The starting design is a 91-residue minibinder that lays two helices and their connecting loop against a bacterial PD(D/E)XK endonuclease domain-containing protein. The target sequence shown may be just one domain of that protein.

Target: MEKIKREMLGIASEFAVASELGRRNIYAQPTFGHQKRTDLLIFNDTGNLLRVEAKGKQGTQWPNCKGISDRNSILVLVDFKAKEDIERPDFYILTLDDWLEFLQSVLQRFPNKGIEIDSDNCPVWTKQVKNGKPYMGCGITVKDVAHHKEKWDKIQALLK

Starting design: SALTEAALEKMLRNLERLAKQLWRWRKRDRERDGDDDFTPEAIAELILQIAERWVRRRYGPEQAASPLGLEGIMRRVRRFLRRVLRRLARQ

A model of the two together, with the target as the first chain:
């Protein structure tokens, strides 16, 4: 049995990210489900706007990640695997450029799977069709994103 | 100090940019993931929460003592956002 129930994993991930941002003097407004792929909104005095999606895992990978659609979007991957209650989870911060780099690696690893990148930068697996719809998204492992660990400065730089 | 008319106008322009971006993300998310029960009114309420926090942090006690008051400022923000979101919904 997983330590954190599936529905609470999303909540735990969202607030863990908000806490880390708060510790860095960045207020991130929770949307509480009012914006489907936006868990947190950051809006500063100069009018810079970022939306943040937080995805958590307890297993070996973050499943079904649909990525980053524009330069005002940030993906924070949160890893609770093998963490005790008193420990911080691990955080991996991806910008649009980081996501596009990851997508190139996926295309290189799976050249014969019919992967197409849609207009929102989501991988579409055209050869994996269920119920008339191709599989959309990609699983991500820690190995895929290890070099993005704790790179909160990426967010701070975008808000200057 | 209390919120000036110039500062209010600047805040409203920034809030309009926020509304436009949230509307664009909503439109894209609906096209990609199907129906989204996020309404123009829900967007307005989210933006109002952000605006109220911003006003309270910067202008709190002094704005509360001004003739316009915090309630007056927020009524103007709400009216403005209603107009912006109505316009965006027609596009």
């Amino acid at each position: 049995m997983e330590k954190i129930k599936r529905e609470m994993l999303g909540i735990a991930s969202e607030f863990a990210v908000a806490s880390e941002l708060g510790r860095r003097n960045i207020y991130a407004q929770p949307t509480f489900g009012h914006q489907k792929r936006t868990d947190l909104l950051i809006f500063n005095d100069t009018g810079n706007l970022l939306r943040v999606e937080a995805k958590g895992k307890q297993g070996t990978q973050w499943p079904n990640c649909k990525g980053i659609s524009d330069r005002n979007s940030i993906l924070v991957l949160v890893d609770f695997k093998a963490k005790e209650d008193i420990e911080r989870p691990d955080f991996y911060i991806l910008t649009l450029d980081d996501w596009l780099e990851f997508l190139q690696s996926v295309l290189q690893r799976f050249p014969n799977k019919g992967i197409e990148i849609d207009s929102d930068n989501c991988p579409v697996w055209t050869k994996q069709v269920k119920n008339g719809k191709p599989y959309m998204g990609c699983g991500i492992t820690v190995k895929d994103v290890a070099h993005h660990k704790e790179k909160w400065d990426k967010i701070q730089a975008l808000l200057k | 100090s209390a919120l000036t008319e110039a500062a209010l106008e600047k805040m409203l322009r920034n809030l309009e940019r926020l509304a436009k971006q949230l509307w664009r993300w909503r439109k894209r998310d609906r096209e990609r993931d199907g129906d989204d029960d996020f309404t123009p009114e829900a967007i307005a309420e989210l933006i109002l929460q952000i605006a109220e926090r911003w006003v309270r942090r910067r202008y709190g006690p002094e704005q509360a003592a001004s003739p316009l008051g915090l309630e007056g400022i927020m009524r103007r923000v709400r009216r403005f956002l209603r107009r912006v979101l109505r316009r965006l919904a027609r596009q």

All structures and effects on binding described here are inferred by computation, and none has been observed in an experiment.

The binder's first helix lies across the target's strands. Asn14 meets target Phe43, Leu18 and Gln21 meet target Leu49, Leu22 meets target Leu41, and Trp25 lies near target Arg51. Farther along, the binder's Arg28, Asp29 and Asp33 form salt bridges with the target's Asp120, Arg51 and Lys66, respectively. The second helix runs past target Tyr27, Gln29 and Thr31.

Each mutant is compared with its parent, the most favorable design up to that point. The starting design is the first parent.

## Mutant 1: W25N

Replacing Trp25 in the first helix with asparagine is predicted to be damaging. In the parent, the indole rests against target Leu49, Arg51 and Asn72 and donates a hydrogen bond to target Asp70. Asparagine can also form hydrogen bonds, but it is much shorter and lacks a broad nonpolar face. The mutant cannot be placed reliably on the target, so its contacts are unknown, though losing the ring is a plausible cause. The mutation is discarded.

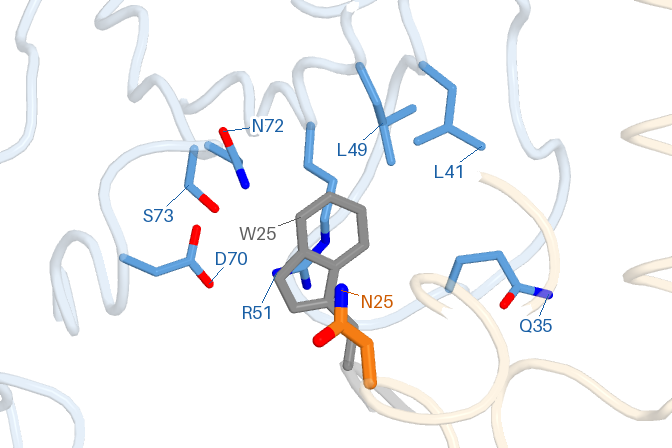
W25N, with the old side chain in gray, the new one in orange, and target residues including Leu49, Arg51, Asp70 and Asn72 in blue. The close-ups each come from a single predicted structure, whose polar contacts are dashed; the discussion ignores those that don't recur across predictions.

## Mutant 2: R53Y

R53Y, in the second helix, is predicted to be tolerated. Arginine and tyrosine both offer a flat group, and each lies against target Tyr27. Elsewhere, the binder's Leu15 gains contact with target Phe43, while its Arg17 leaves target Gly47 and its Asp33 loses the salt bridge to target Lys66. With no net gain, the parent stays.

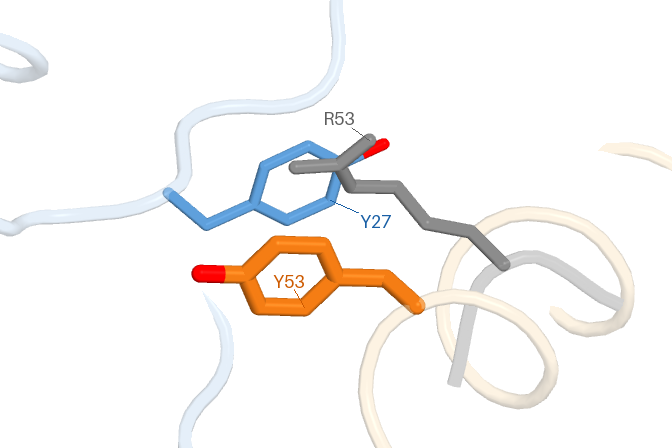
R53Y beside target Tyr27.

## Mutant 3: Q49N

Shortening the binder's Gln49 to asparagine is predicted to make little difference. Either amide only grazes target Gln29, so the missing methylene in the second helix probably has little to contribute. The mutation is not kept.

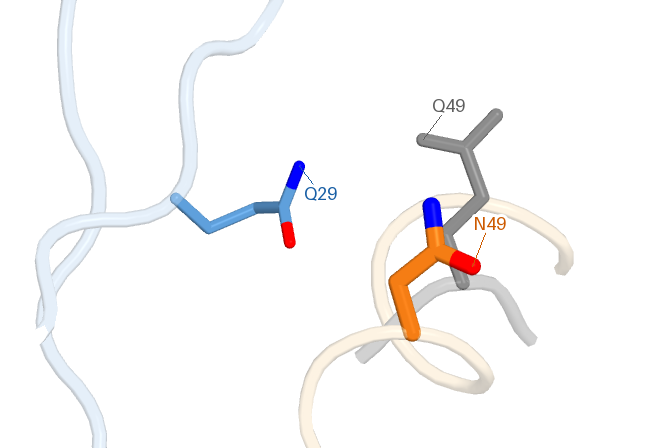
Q49N beside target Gln29.

## Mutant 4: R28K

Lysine in place of Arg28, in the first helix, is predicted to be tolerated. Arginine both leans against target Asp120 and forms a salt bridge with it. Lysine gives up the close fit but keeps the bridge, as suits a swap that preserves charge. The parent retains arginine.

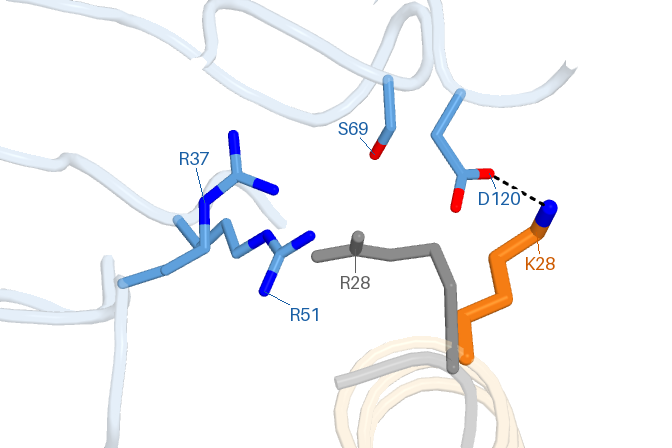
R28K with target Arg37, Arg51, Ser69 and Asp120.

## Mutant 5: W25F

The W25F mutation is predicted to be damaging. Phenylalanine still reaches target Leu49, Arg51 and Asn72, but it has no ring NH to donate to target Asp70. Together with W25N, this suggests that the site favors a large aromatic surface and a hydrogen-bond donor in the same side chain. Tryptophan supplies both and remains.

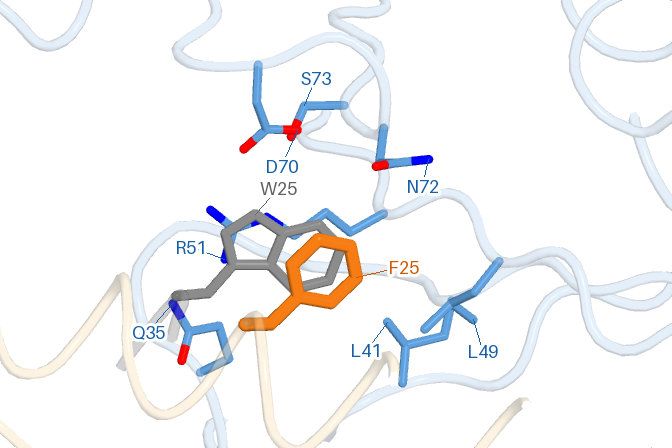
W25F with target residues including Leu49, Arg51, Asp70 and Asn72.

## Mutant 6: F38T

In the binder's connecting loop, F38T is predicted to be neutral. Phenylalanine lies against target His34 and Gln35. The smaller threonine touches only His34 but adds a hydrogen bond to its backbone, which may offset the lost surface. The binder's Arg28 also loses its salt bridge to target Asp120. The mutation is not adopted.

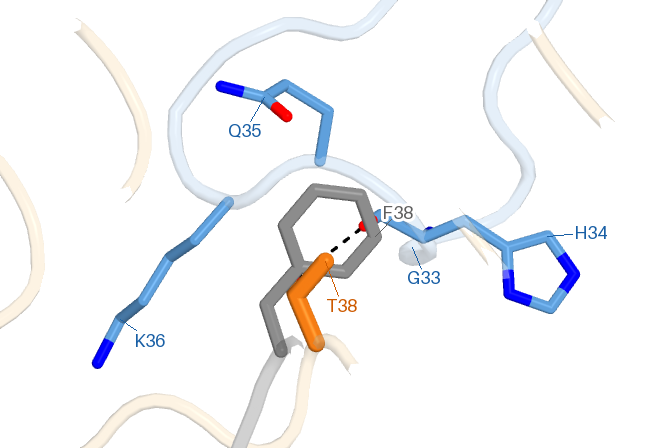
F38T beside target Gly33, His34, Gln35 and Lys36.

## Mutant 7: R26K

Exchanging Arg26 for lysine is predicted to be tolerated. This first-helix arginine merely brushes target Gln35, and lysine finds no lasting partner. Several other contacts rearrange, but the charge is preserved and there is little direct interaction to lose. The parent is unchanged.

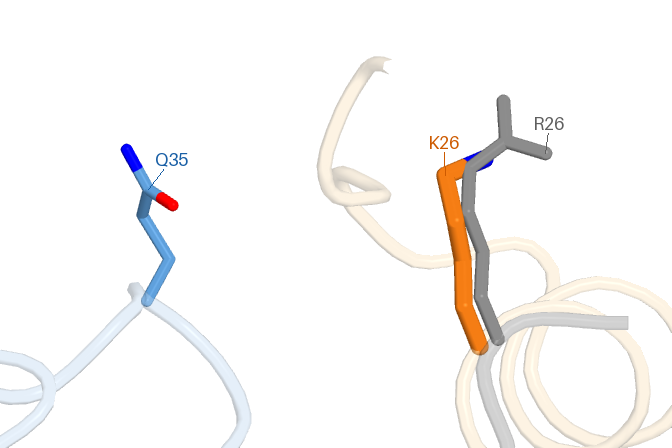
R26K near target Gln35.

## Mutant 8: R17M

R17M, also in the first helix, is predicted to have little effect. Arginine touches target Gly47 and hydrogen-bonds to its backbone, whereas methionine makes no consistent contact. The bond appears to be worth little, perhaps because water can satisfy the same groups. Arginine stays.

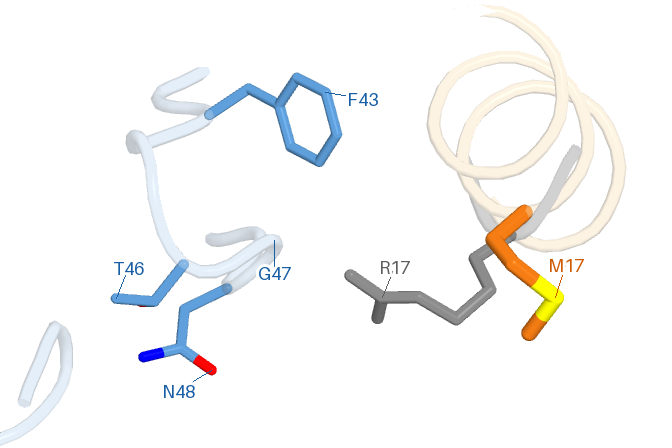
R17M near target Phe43, Thr46, Gly47 and Asn48.

## Mutant 9: R58I

Isoleucine at position 58, in the second helix, is predicted to be tolerated. The parent's arginine forms a salt bridge with target Asp45, which the short, uncharged isoleucine cannot replace. Ion pairs at an interface edge often give little net benefit, since both partners must shed water to meet, and that may apply here. The mutation is set aside.

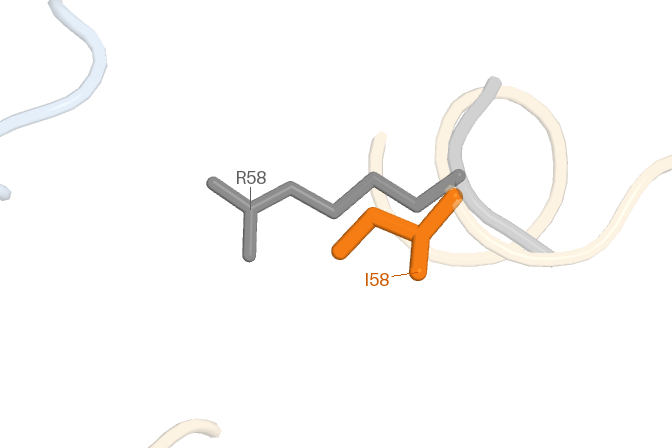
R58I, with the old binder superimposed on the new pose and no target residue near enough to be drawn.

## Mutant 10: L18Y

Changing Leu18 in the first helix to tyrosine is predicted to be advantageous. Leucine's contact is with target Leu49. Tyrosine keeps it, extends across target Phe43, Gly47 and Asn48, and hydrogen-bonds to the backbone of target Asn44. The likely explanation is that the ring covers more of the strand surface while the hydroxyl finds a polar partner at its edge.

Nearby, the binder's Asn14 gains a hydrogen bond to the backbone of target Asp45. In the second helix, Leu46 loses contact with target Leu41 and Ile50 with target Gln29. This mutant becomes the parent.

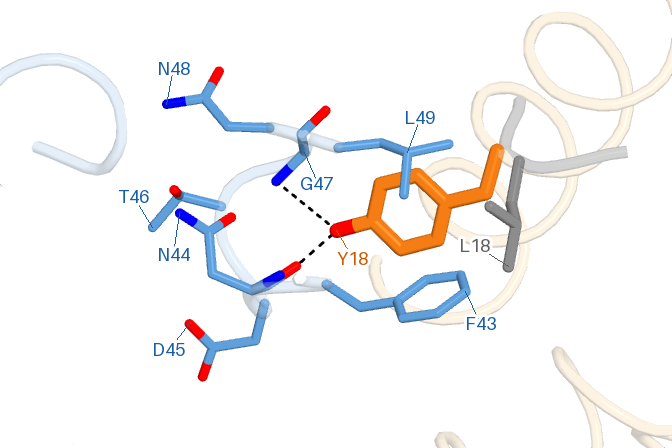
L18Y with target residues including Phe43, Asn44, Gly47, Asn48 and Leu49.

## Mutant 11: D35Y

The loop mutation D35Y is predicted to be tolerated. In the current parent, the binder's Asp35 forms a salt bridge with target Lys36. Tyrosine gives that up and rests against target Arg37, apparently an even trade. It is not carried forward.

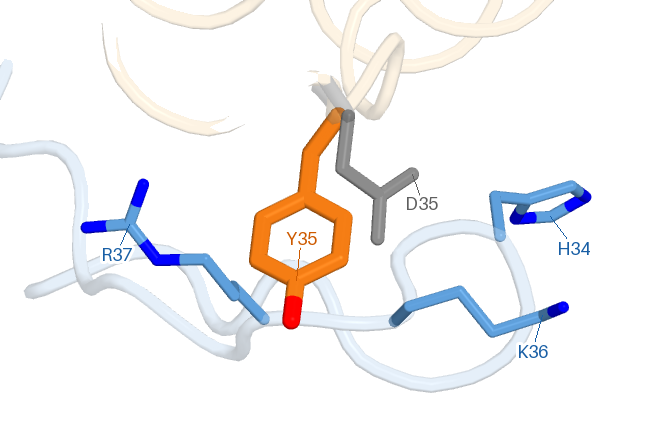
D35Y near target His34, Lys36 and Arg37.

## Mutant 12: I47L

For I47L, in the second helix, the predicted effect is neutral. Isoleucine only skims target Phe43, while leucine makes fuller contact. However, the binder's Asn14 loses its hydrogen bond to the backbone of target Asp45, so gains and losses may cancel. Isoleucine is retained.

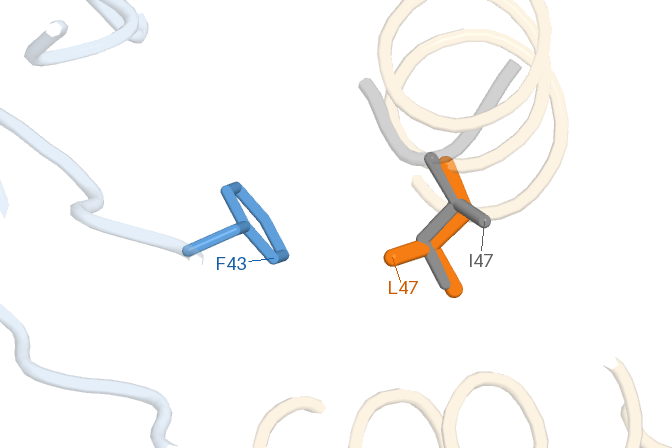
I47L beside target Phe43.

## Mutant 13: L46A

Trimming Leu46 to alanine is predicted to be advantageous. In the parent, this second-helix leucine lies against target Gln29 and Thr31. In the mutant, those contacts give way to a hydrogen bond between the backbone of Ala46 and target Gln29. A bulky, nonpolar side chain may suit this polar loop poorly, and a methyl group may let the helix approach more comfortably. The new parent carries both L18Y and L46A.

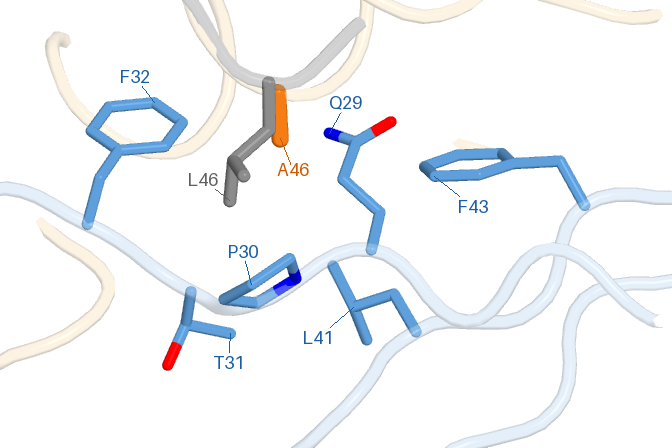
L46A with target residues including Gln29, Pro30, Thr31 and Phe32.

## Mutant 14: Y18L

Returning Tyr18 to leucine is predicted to be severely damaging. Leucine touches target Phe43 and Leu49, but the contacts with target Gly47 and Asn48 disappear, along with the hydrogen bond to the backbone of target Asn44. The reversal shows that tyrosine is still favored with Ala46 present, although it does not separate the ring's contribution from the hydroxyl's. Tyr18 stays.

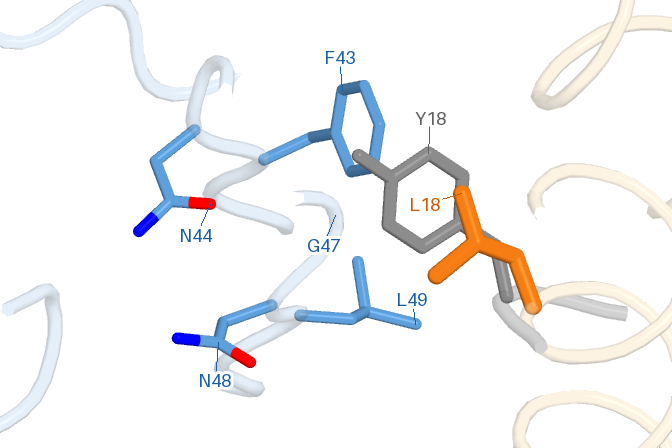
Y18L with target Phe43, Asn44, Gly47, Asn48 and Leu49.

## Mutant 15: A51L

Enlarging the binder's Ala51 to leucine is predicted to be advantageous. Alanine at this second-helix position makes no regular contact with the target. Leucine reaches target Phe43, whose ring is a natural partner for a nonpolar side chain.

The binder also settles into a different position. Its Arg26 gains a salt bridge to target Asp39 while approaching the like charge of target Arg51. Its Ile50 leaves target Phe43, its Phe38 leaves target Leu41, and its Ala46 loses the hydrogen bond to target Gln29. The benefit may therefore reflect the new seating as well as the leucine's own contact. A51L joins the parent.

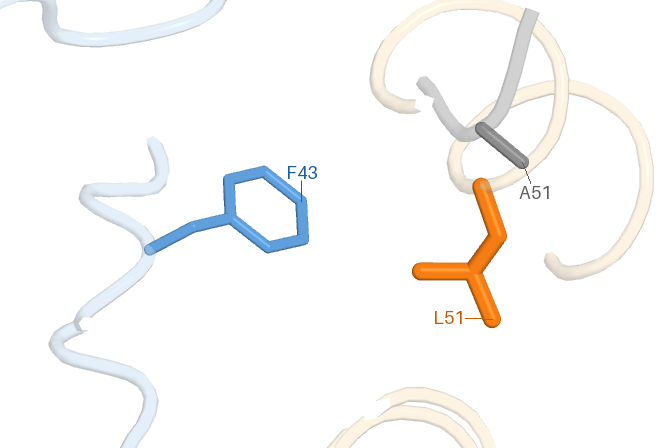
A51L beside target Phe43, with the old binder superimposed on the new pose.

## Mutant 16: W54L

Substituting leucine for Trp54 is predicted to be highly damaging. Both residues touch target Phe43 from the second helix, but leucine offers a smaller surface and no aromatic ring. The binder's Asn14 also loses its contact with target Gly47 and its hydrogen bond to the backbone of target Asp45, while its Arg17 gains one to the backbone of Gly47. Tryptophan may help to seat both helices, though the contacts alone do not explain so large an effect. The mutation is discarded.

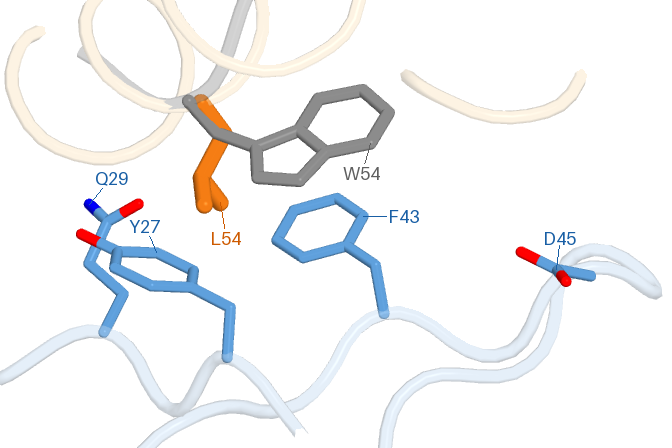
W54L with target Tyr27, Gln29, Phe43 and Asp45.

## The final design

The best design overall is mutant 15, which combines L18Y, L46A and A51L. Its predicted binding is far more favorable than that of the starting design, and its interface is modelled with confidence.

Final design: SALTEAALEKMLRNLERYAKQLWRWRKRDRERDGDDDFTPEAIAEAILQILERWVRRRYGPEQAASPLGLEGIMRRVRRFLRRVLRRLARQ

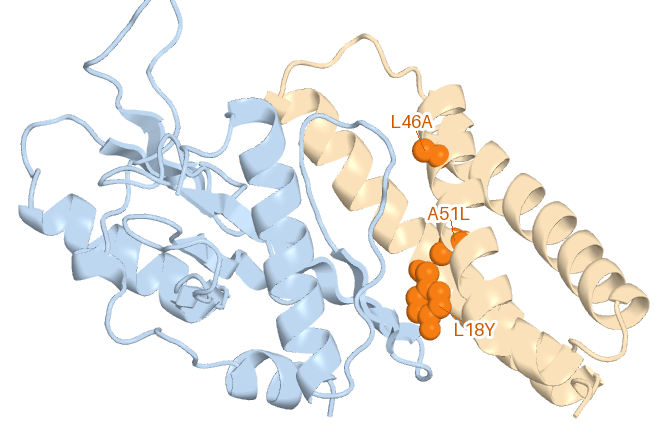
The final complex, with the target in pale blue, the binder in pale orange and the side chains that differ from the start as orange spheres.

## What the target favors

The predictions favor a binder that covers the target's strands around Phe43 and Leu49 with large side chains. Binder position 18 prefers tyrosine, which spans this patch and hydrogen-bonds to the backbone of target Asn44. Position 25 prefers tryptophan, which lies over target Leu49, Arg51 and Asn72 and bonds to target Asp70. Against target Phe43, the second helix does best with leucine at 51 and tryptophan at 54. Position 46 does better with alanine than with leucine beside the target's polar loop.

The surrounding positions appear more permissive. Binder positions 17, 26, 28, 35, 38, 47, 49, 53 and 58 each accept the one substitution tried, although all were tested before the binder changed its seating. Removing an outlying salt bridge or hydrogen bond there has little predicted cost. What the predictions advise against is shrinking the aromatic residues at 18, 25 and 54, even to another hydrophobic side chain that still touches the target.